User: What surface does this 70-residue minibinder cover on its target, the protein component of bacterial ribonuclease P?

Target: MSARQLVPLRGHAATEELVRRGKRWRDPSGRVQVIALPRAESPLLCYIVIVSRAICPRAVGRNRIRRLLRESLRKIANDHPELVAPYSAIALRWLAAAPVRECKRLRLGDVLPAVRAALQKPLSPQ

Starting binder: MEFKYAEEVEAFARRYLAGADPHIQRAYSISRDGNTITVTVSSDMDEAWEYKFELLVAMKEFDEALEAAQ

Predicted starting complex, target first:
Amino acid sequence: MSARQLVPLRGHAATEELVRRGKRWRDPSGRVQVIALPRAESPLLCYIVIVSRAICPRAVGRNRIRRLLRESLRKIANDHPELVAPYSAIALRWLAAAPVRECKRLRLGDVLPAVRAALQKPLSPQ
Amino acid sequence: MEFKYAEEVEAFARRYLAGADPHIQRAYSISRDGNTITVTVSSDMDEAWEYKFELLVAMKEFDEALEAAQ
Repeated sequence: MSARQLVPLRGHAATEELVRRGKRWRDPSGRVQVIALPRAESPLLCYIVIVSRAICPRAVGRNRIRRLLRESLRKIANDHPELVAPYSAIALRWLAAAPVRECKRLRLGDVLPAVRAALQKPLSPQ
Repeated sequence: MEFKYAEEVEAFARRYLAGADPHIQRAYSISRDGNTITVTVSSDMDEAWEYKFELLVAMKEFDEALEAAQ
């Protein structure tokens, strides 16, 4: 399975289409939501990561979680390309609220398992 | 995008955006024509596009919550 080239999602139409048509599900622990569109012919996987102020009120914490989400997706796409192969676009929305001190101490081992679990069991009812 | 409760969703979206960092607020324009709300981003920065997606998801969820309360 060839590695996917990951590019940030851009464009008004593409963004709106993912929100409007994307299939949505959460990992079993409810910490991350995936919103995804089926694969097109392009080798590219468009991605976007979301952490709201309700999840973490300080920008430094939100930026750390965003980096961990991007790193998690990149690692999965590299190590387990079959888990992302069905999709042309993926949004990862972090849902686990925490105080900023805890957000700033999160590590890849705290985020990656939730993202992997979500992609291993797509379209679970939430 | 079209919304079932577009007037209410527009007000929600403006309040949501008002809580964003100033550089995000300055990058956005929200308008409504009937049931269609348009969110325009004037920045190419990753953060601006990530926020657009966040805002649109929040608007869609708000519209859905209003429908469920009917």

Model: It covers a patch where a helix meets a sheet, with the target's Val19, Ile48 and Ile50 forming a nonpolar centre bordered by arginines. The binder's third helix supplies most of the contacts. Every effect on binding described here comes from computation rather than experiment, as do the structures.

User: What does p.Val57Thr do in that third helix?

Model: Predicted binding is much weaker. Val57 rests against the target's Arg93, but the threonine variant cannot be placed reliably, so there are no new contacts to explain the drop. The starting sequence remains the working design.

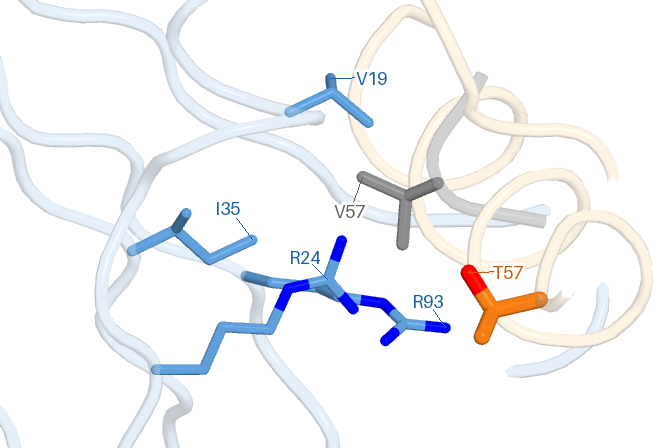
The p.Val57Thr variant is laid onto the earlier pose, with the old side chain gray, the new one orange and target residues Val19, Arg24, Ile35 and Arg93 blue. Dashes in these pictures mark polar contacts in a single prediction; some don't hold up in repeat predictions, and the text doesn't count them.

User: And p.Glu54Gln, a turn earlier?

Model: It comes out far behind in the prediction and is dropped. Both side chains lie against the target's Ile50 and Ser52, so the contacts do not explain it. A negative charge may suit this arginine-rich surface even without a salt bridge.

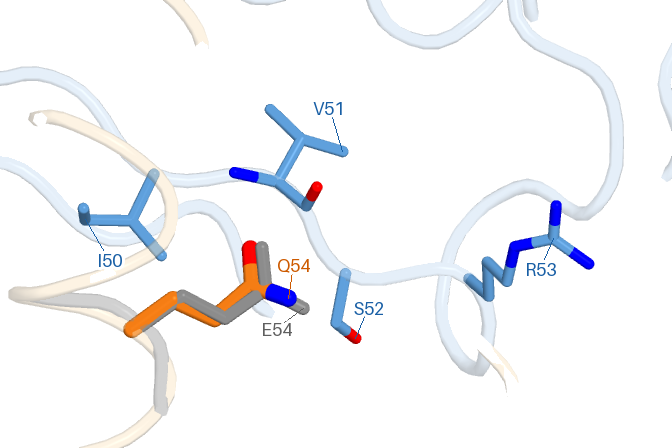
Binder mutation p.Glu54Gln is shown with target Ile50, Val51, Ser52 and Arg53.

User: What about its neighbour, p.Phe53Ala?

Model: This variant is predicted to bind more tightly and becomes the working design. Phe53 reaches across the target's nonpolar patch, including Leu9, Leu18, Val19 and Ile35. Alanine keeps only Ile48 and Ile50, and binder Glu61 loses its salt bridge to target Arg24. The ring may crowd the site, with a methyl group letting the helix settle more comfortably.

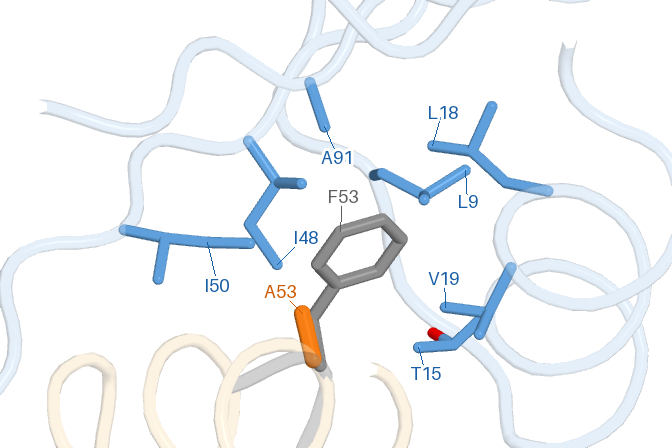
Binder mutation p.Phe53Ala is shown among target residues including Leu18, Val19, Ile48 and Ile50.

User: How do p.Met1Ala, p.Glu47Asp, p.Lys52Glu and p.Glu61Val fare together?

Model: They are predicted to impair binding greatly, and none is kept. Binder positions 1 and 52 retain their contacts, and 47 still has no steady partner. Val61 gives up a salt bridge to target Arg93, while binder Trp49 loses target His12. The missing bridge, or placing Glu52 near target Glu16, could contribute, but the trial isolates neither.

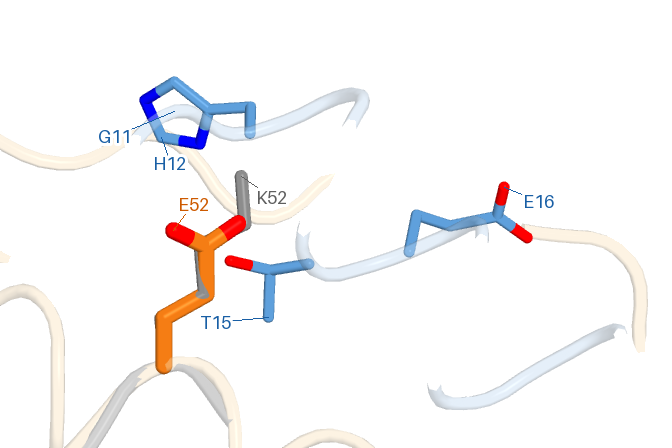
Binder mutation p.Lys52Glu appears beside target Gly11, His12, Thr15 and Glu16.

User: What about p.Met1Arg, p.Val39Thr, p.Thr40Leu and p.Trp49His?

Model: Predicted binding is far weaker, so the working design stands. At the binder's N terminus, Arg1 loses target Glu16. In its second strand, Thr39 gains a backbone hydrogen bond to target His12, which position 40 still only grazes. In its third helix, His49 merely skims the target's Arg10 and Gly11, where tryptophan lies snugly. The smaller ring is a plausible cause, though not a proven one.

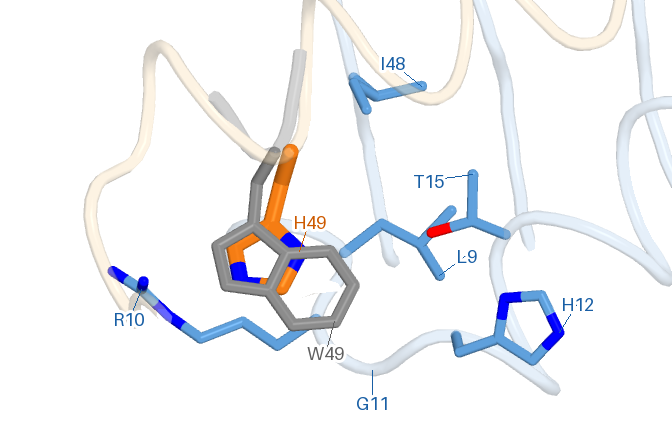
Binder mutation p.Trp49His is shown near target residues including Arg10, Gly11 and His12.

User: Does p.Ile37Val, in the second strand, change anything?

Model: Predicted binding is about the same. Neither side chain has a steady target contact, and the working design keeps Ile37.

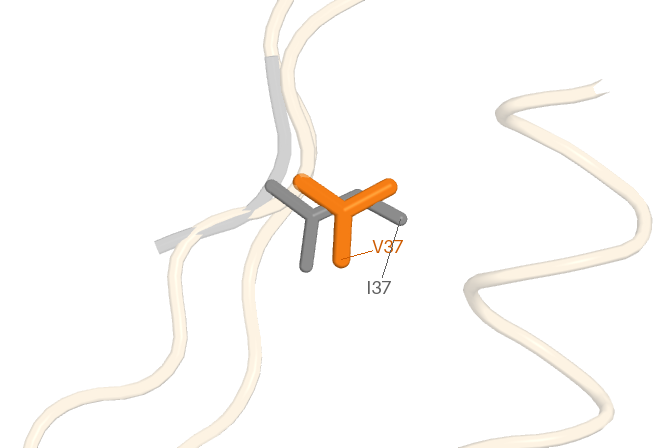
Binder mutation p.Ile37Val is shown with no target residue close enough to draw.

User: What happens with p.Val57Ser?

Model: It is predicted to bind more weakly and is set aside. Valine now touches the target's Val19 and Arg93, whereas serine only brushes them. Other contacts shift too, but serine may be too small to fill this space.

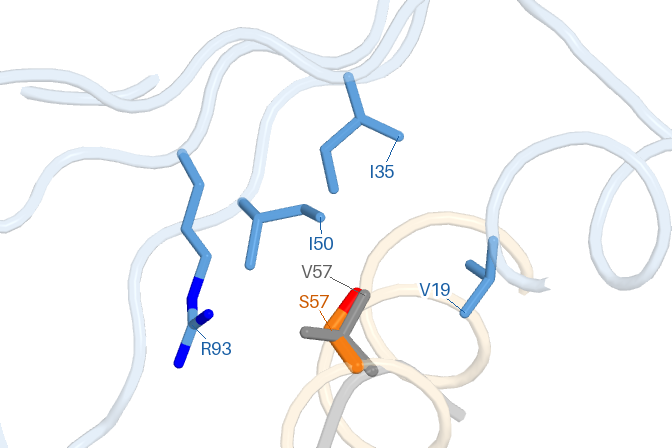
Binder mutation p.Val57Ser appears with target Val19, Ile35, Ile50 and Arg93.

User: And p.Asn35Gly, in a loop?

Model: The prediction is essentially level. This position makes no lasting contact with the target before or after, and Asn35 stays.

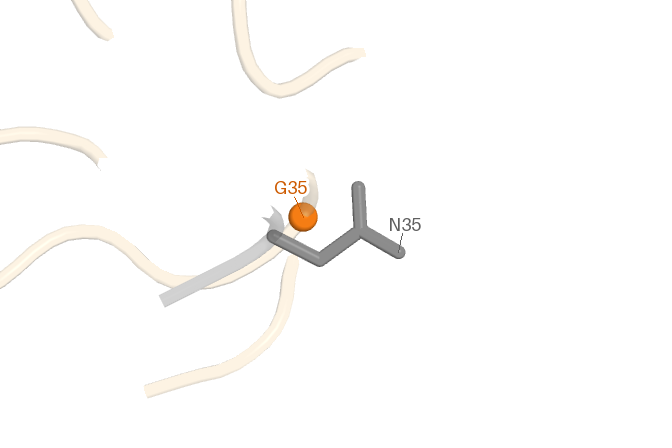
Binder mutation p.Asn35Gly is shown with no target residue within drawing range.

User: Back in the third helix, what does p.Lys52Leu do?

Model: Predicted binding is stronger, and Leu52 joins the working design. Leucine gives up lysine's hydrogen bond to target His12 but still nestles against that residue and Thr15. Binder Val41 gains a backbone hydrogen bond to the same histidine, while binder Glu50 loses its bridge to target Arg66. This spot may prefer a nonpolar side chain, which avoids the cost of partly burying a charge.

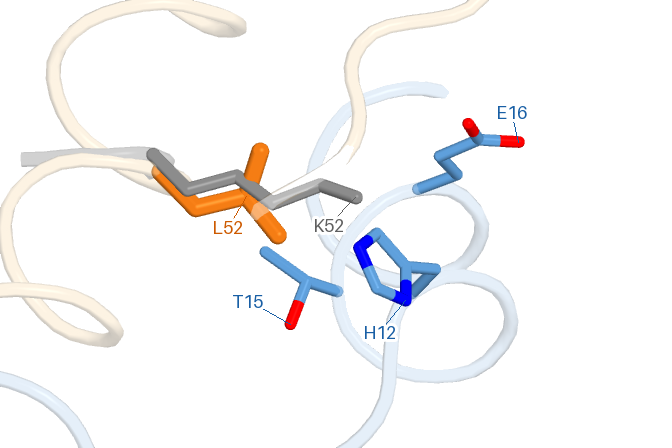
Binder mutation p.Lys52Leu is shown beside target His12, Thr15 and Glu16.

User: How about p.Asp21Glu, p.Ser29Thr, p.Tyr51Phe and p.Ala53Phe?

Model: The set comes out behind in the prediction and is discarded. In a binder loop, Glu21 loses aspartate's salt bridges to target Arg53 and Arg62, while positions 29 and 51 have little or no contact. Phe53 again spreads over the nonpolar patch, but binder Leu52, Leu56 and Val57 lose target His12, Thr15 and Arg93, respectively. That fits crowding by the ring, although the lost bridges could matter too.

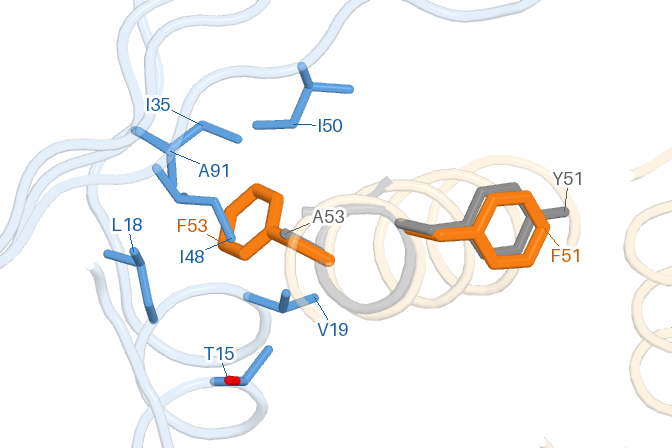
Binder mutations p.Ala53Phe and p.Tyr51Phe appear with target residues including Thr15, Val19, Ile48 and Ile50.

User: What comes of p.Tyr28Ile, p.Tyr51Phe, p.Val57Thr and p.Glu64Asp?

Model: Together they are predicted to improve binding, and all four enter the working design. Binder positions 28, in the first strand, and 51, in the third helix, have no steady target contact either way. Thr57 keeps target Arg93 but loses Val19. Asp64 lacks glutamate's salt bridge to target Arg24, which binder Lys60 now leans against. These contacts do not clearly explain the gain, and no single mutation can take the credit.

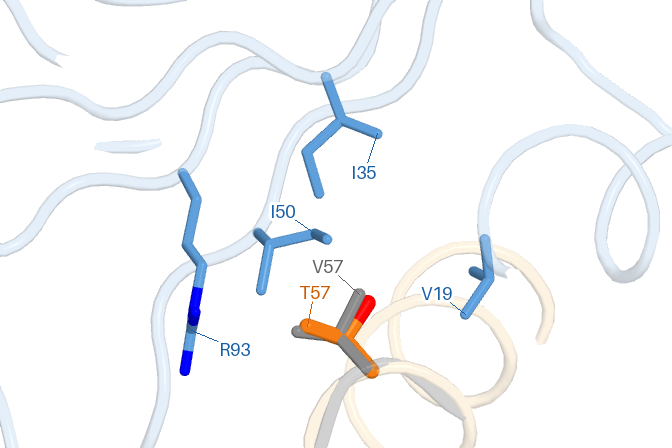
Binder mutation p.Val57Thr is shown with target Val19, Ile35, Ile50 and Arg93.

User: What does p.Trp49Asn do?

Model: It weakens predicted binding, so Trp49 stays. Tryptophan covers the target's Arg10, Gly11 and His12, while asparagine touches Arg10 and hydrogen bonds to the Gly11 backbone. Binder Val41 also loses its hydrogen bond to target His12. New contacts elsewhere apparently cannot replace the broad ring.

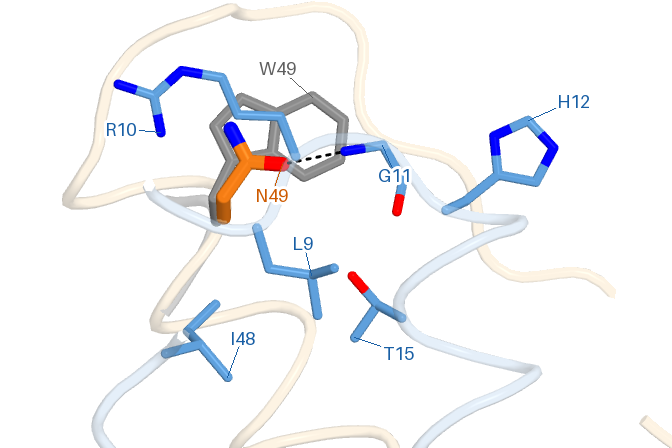
Binder mutation p.Trp49Asn appears near target residues including Arg10, Gly11 and His12.

User: And p.Glu50Leu, next door?

Model: This variant is predicted to bind more weakly and is not kept. Leucine preserves the contact with target Ile48 but cannot form the salt bridges that Glu50 makes to target Arg66 and Arg70 in the current working design. Charge therefore seems to matter here.

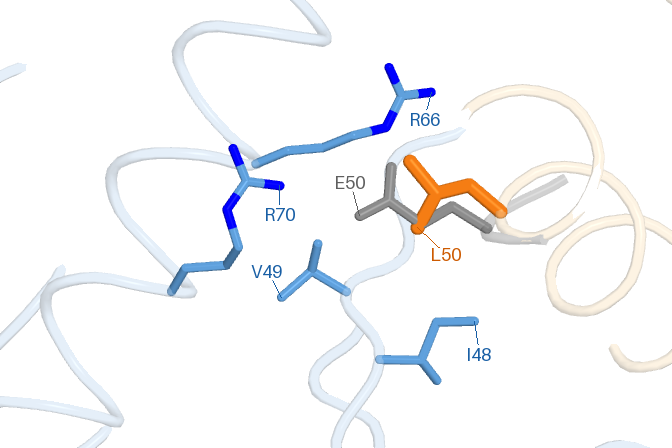
Binder mutation p.Glu50Leu is shown with target Ile48, Val49, Arg66 and Arg70.

User: What about p.Tyr16Phe in the first helix, with p.Glu47Arg, p.Phe51Pro and p.Leu56Ile in the third?

Model: They fall far behind in the prediction, and none carries forward. The binder sits differently, with position 16 grazing target Arg20 instead of Ser52, and Arg47 finding no steady partner. Ile56 loses leucine's contacts with target Thr15, Glu16 and Val19. Proline may distort the helix and arginine may repel this basic surface, but their effects cannot be separated.

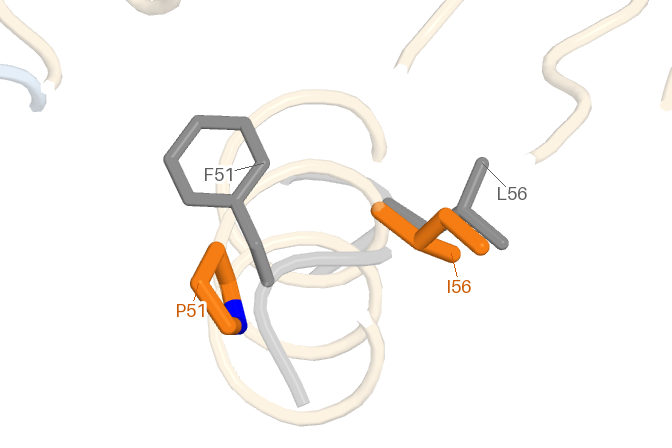
Mutations p.Leu56Ile and p.Phe51Pro are shown with the old binder laid onto the new pose and no target residue close enough to draw.

User: What if p.Thr57Val restores the valine?

Model: Predicted binding hardly changes, so Thr57 stays. Valine keeps target Arg93 and regains Val19 without evident benefit. The large penalty for threonine in the first trial thus seems to depend on the surrounding sequence.

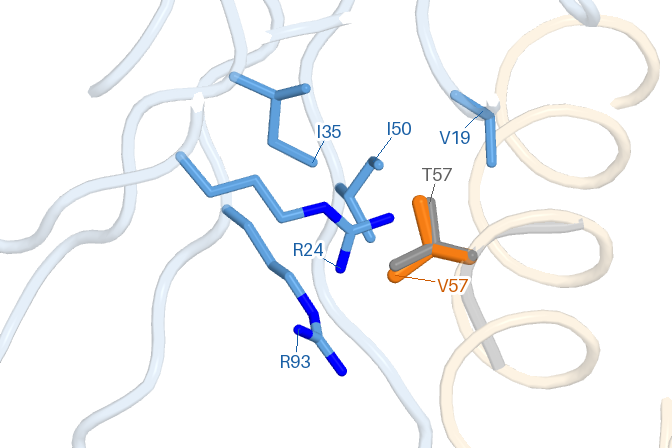
Binder mutation p.Thr57Val appears with target residues including Val19, Ile35 and Arg93.

User: How do p.Glu50Gln, p.Ala53Glu, p.Leu56His and p.Lys60Tyr fare?

Model: Predicted binding is much weaker, leaving the working design unchanged. The binder adopts another placement, in which none of these third-helix positions holds a steady contact. Lost interactions include Glu50's salt bridges and Lys60's contacts with target Val19, Arg20 and Arg24. Polar groups at 53 and 56 probably suit the nonpolar patch poorly, though no mutation is isolated.

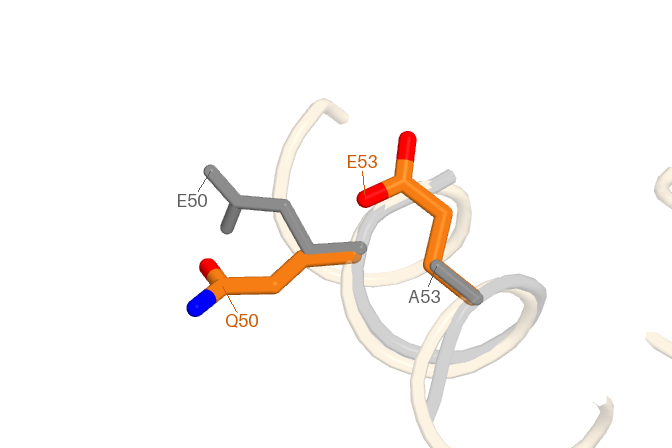
Mutations p.Glu50Gln and p.Ala53Glu are shown with the old binder laid onto the new pose and no target residue within drawing range.

User: And p.Leu52Arg?

Model: It is predicted to impair binding sharply, so Leu52 stays. Arginine gains a hydrogen bond to the backbone of target His12 and a salt bridge to target Glu16, but both it and binder Leu56 lose target Thr15. A close nonpolar fit seems worth more here than added polar bonds.

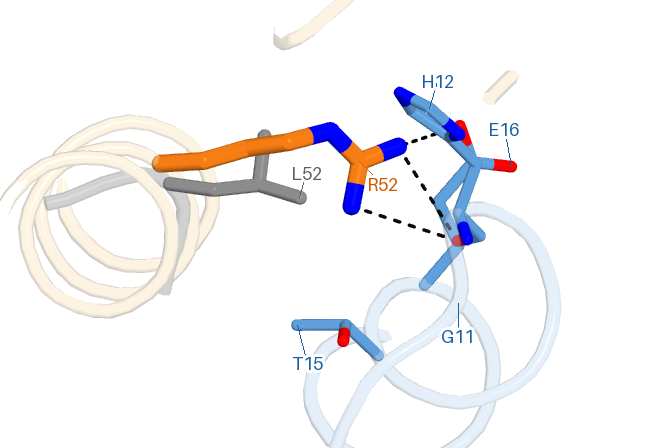
Binder mutation p.Leu52Arg is shown beside target Gly11, His12, Thr15 and Glu16.

User: Which design is best overall?

Model: The working design carrying p.Tyr28Ile, p.Tyr51Phe, p.Lys52Leu, p.Phe53Ala, p.Val57Thr and p.Glu64Asp leads. It is predicted to bind far more tightly than the start, with a confidently modelled interface.

Final binder: MEFKYAEEVEAFARRYLAGADPHIQRAISISRDGNTITVTVSSDMDEAWEFLAELLTAMKEFDDALEAAQ

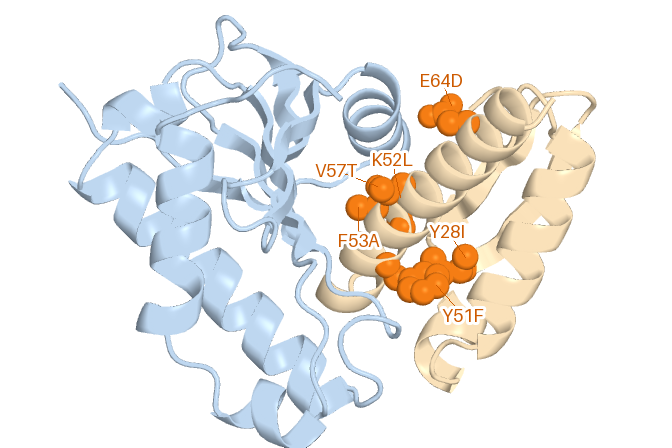
The whole final complex shows the target in pale blue and the binder in pale orange, with side chains that differ from the start as orange spheres.

User: What does this target want from a binder?

Model: The predictions favor a helix that fits closely over the nonpolar patch, with acidic residues toward the surrounding arginines. On the binder, that means a broad aromatic Trp49 over target Arg10 to His12, a nonpolar Leu52 against target His12 and Thr15, and a small Ala53 facing target Ile48 and Ile50. Glutamate is favored at binder position 50, opposite target Arg66 and Arg70, and at 54. Position 57 accepts valine or threonine in the final setting.

Binder Asp21, Leu56, Lys60 and Glu61 also line the interface and look worth keeping, though they change only in combined trials. The predictions argue against a bulky ring at 53, arginine at 52, serine at 57, a smaller polar residue at 49, removing the charge at 50 or 54 and, less certainly, proline within the third helix.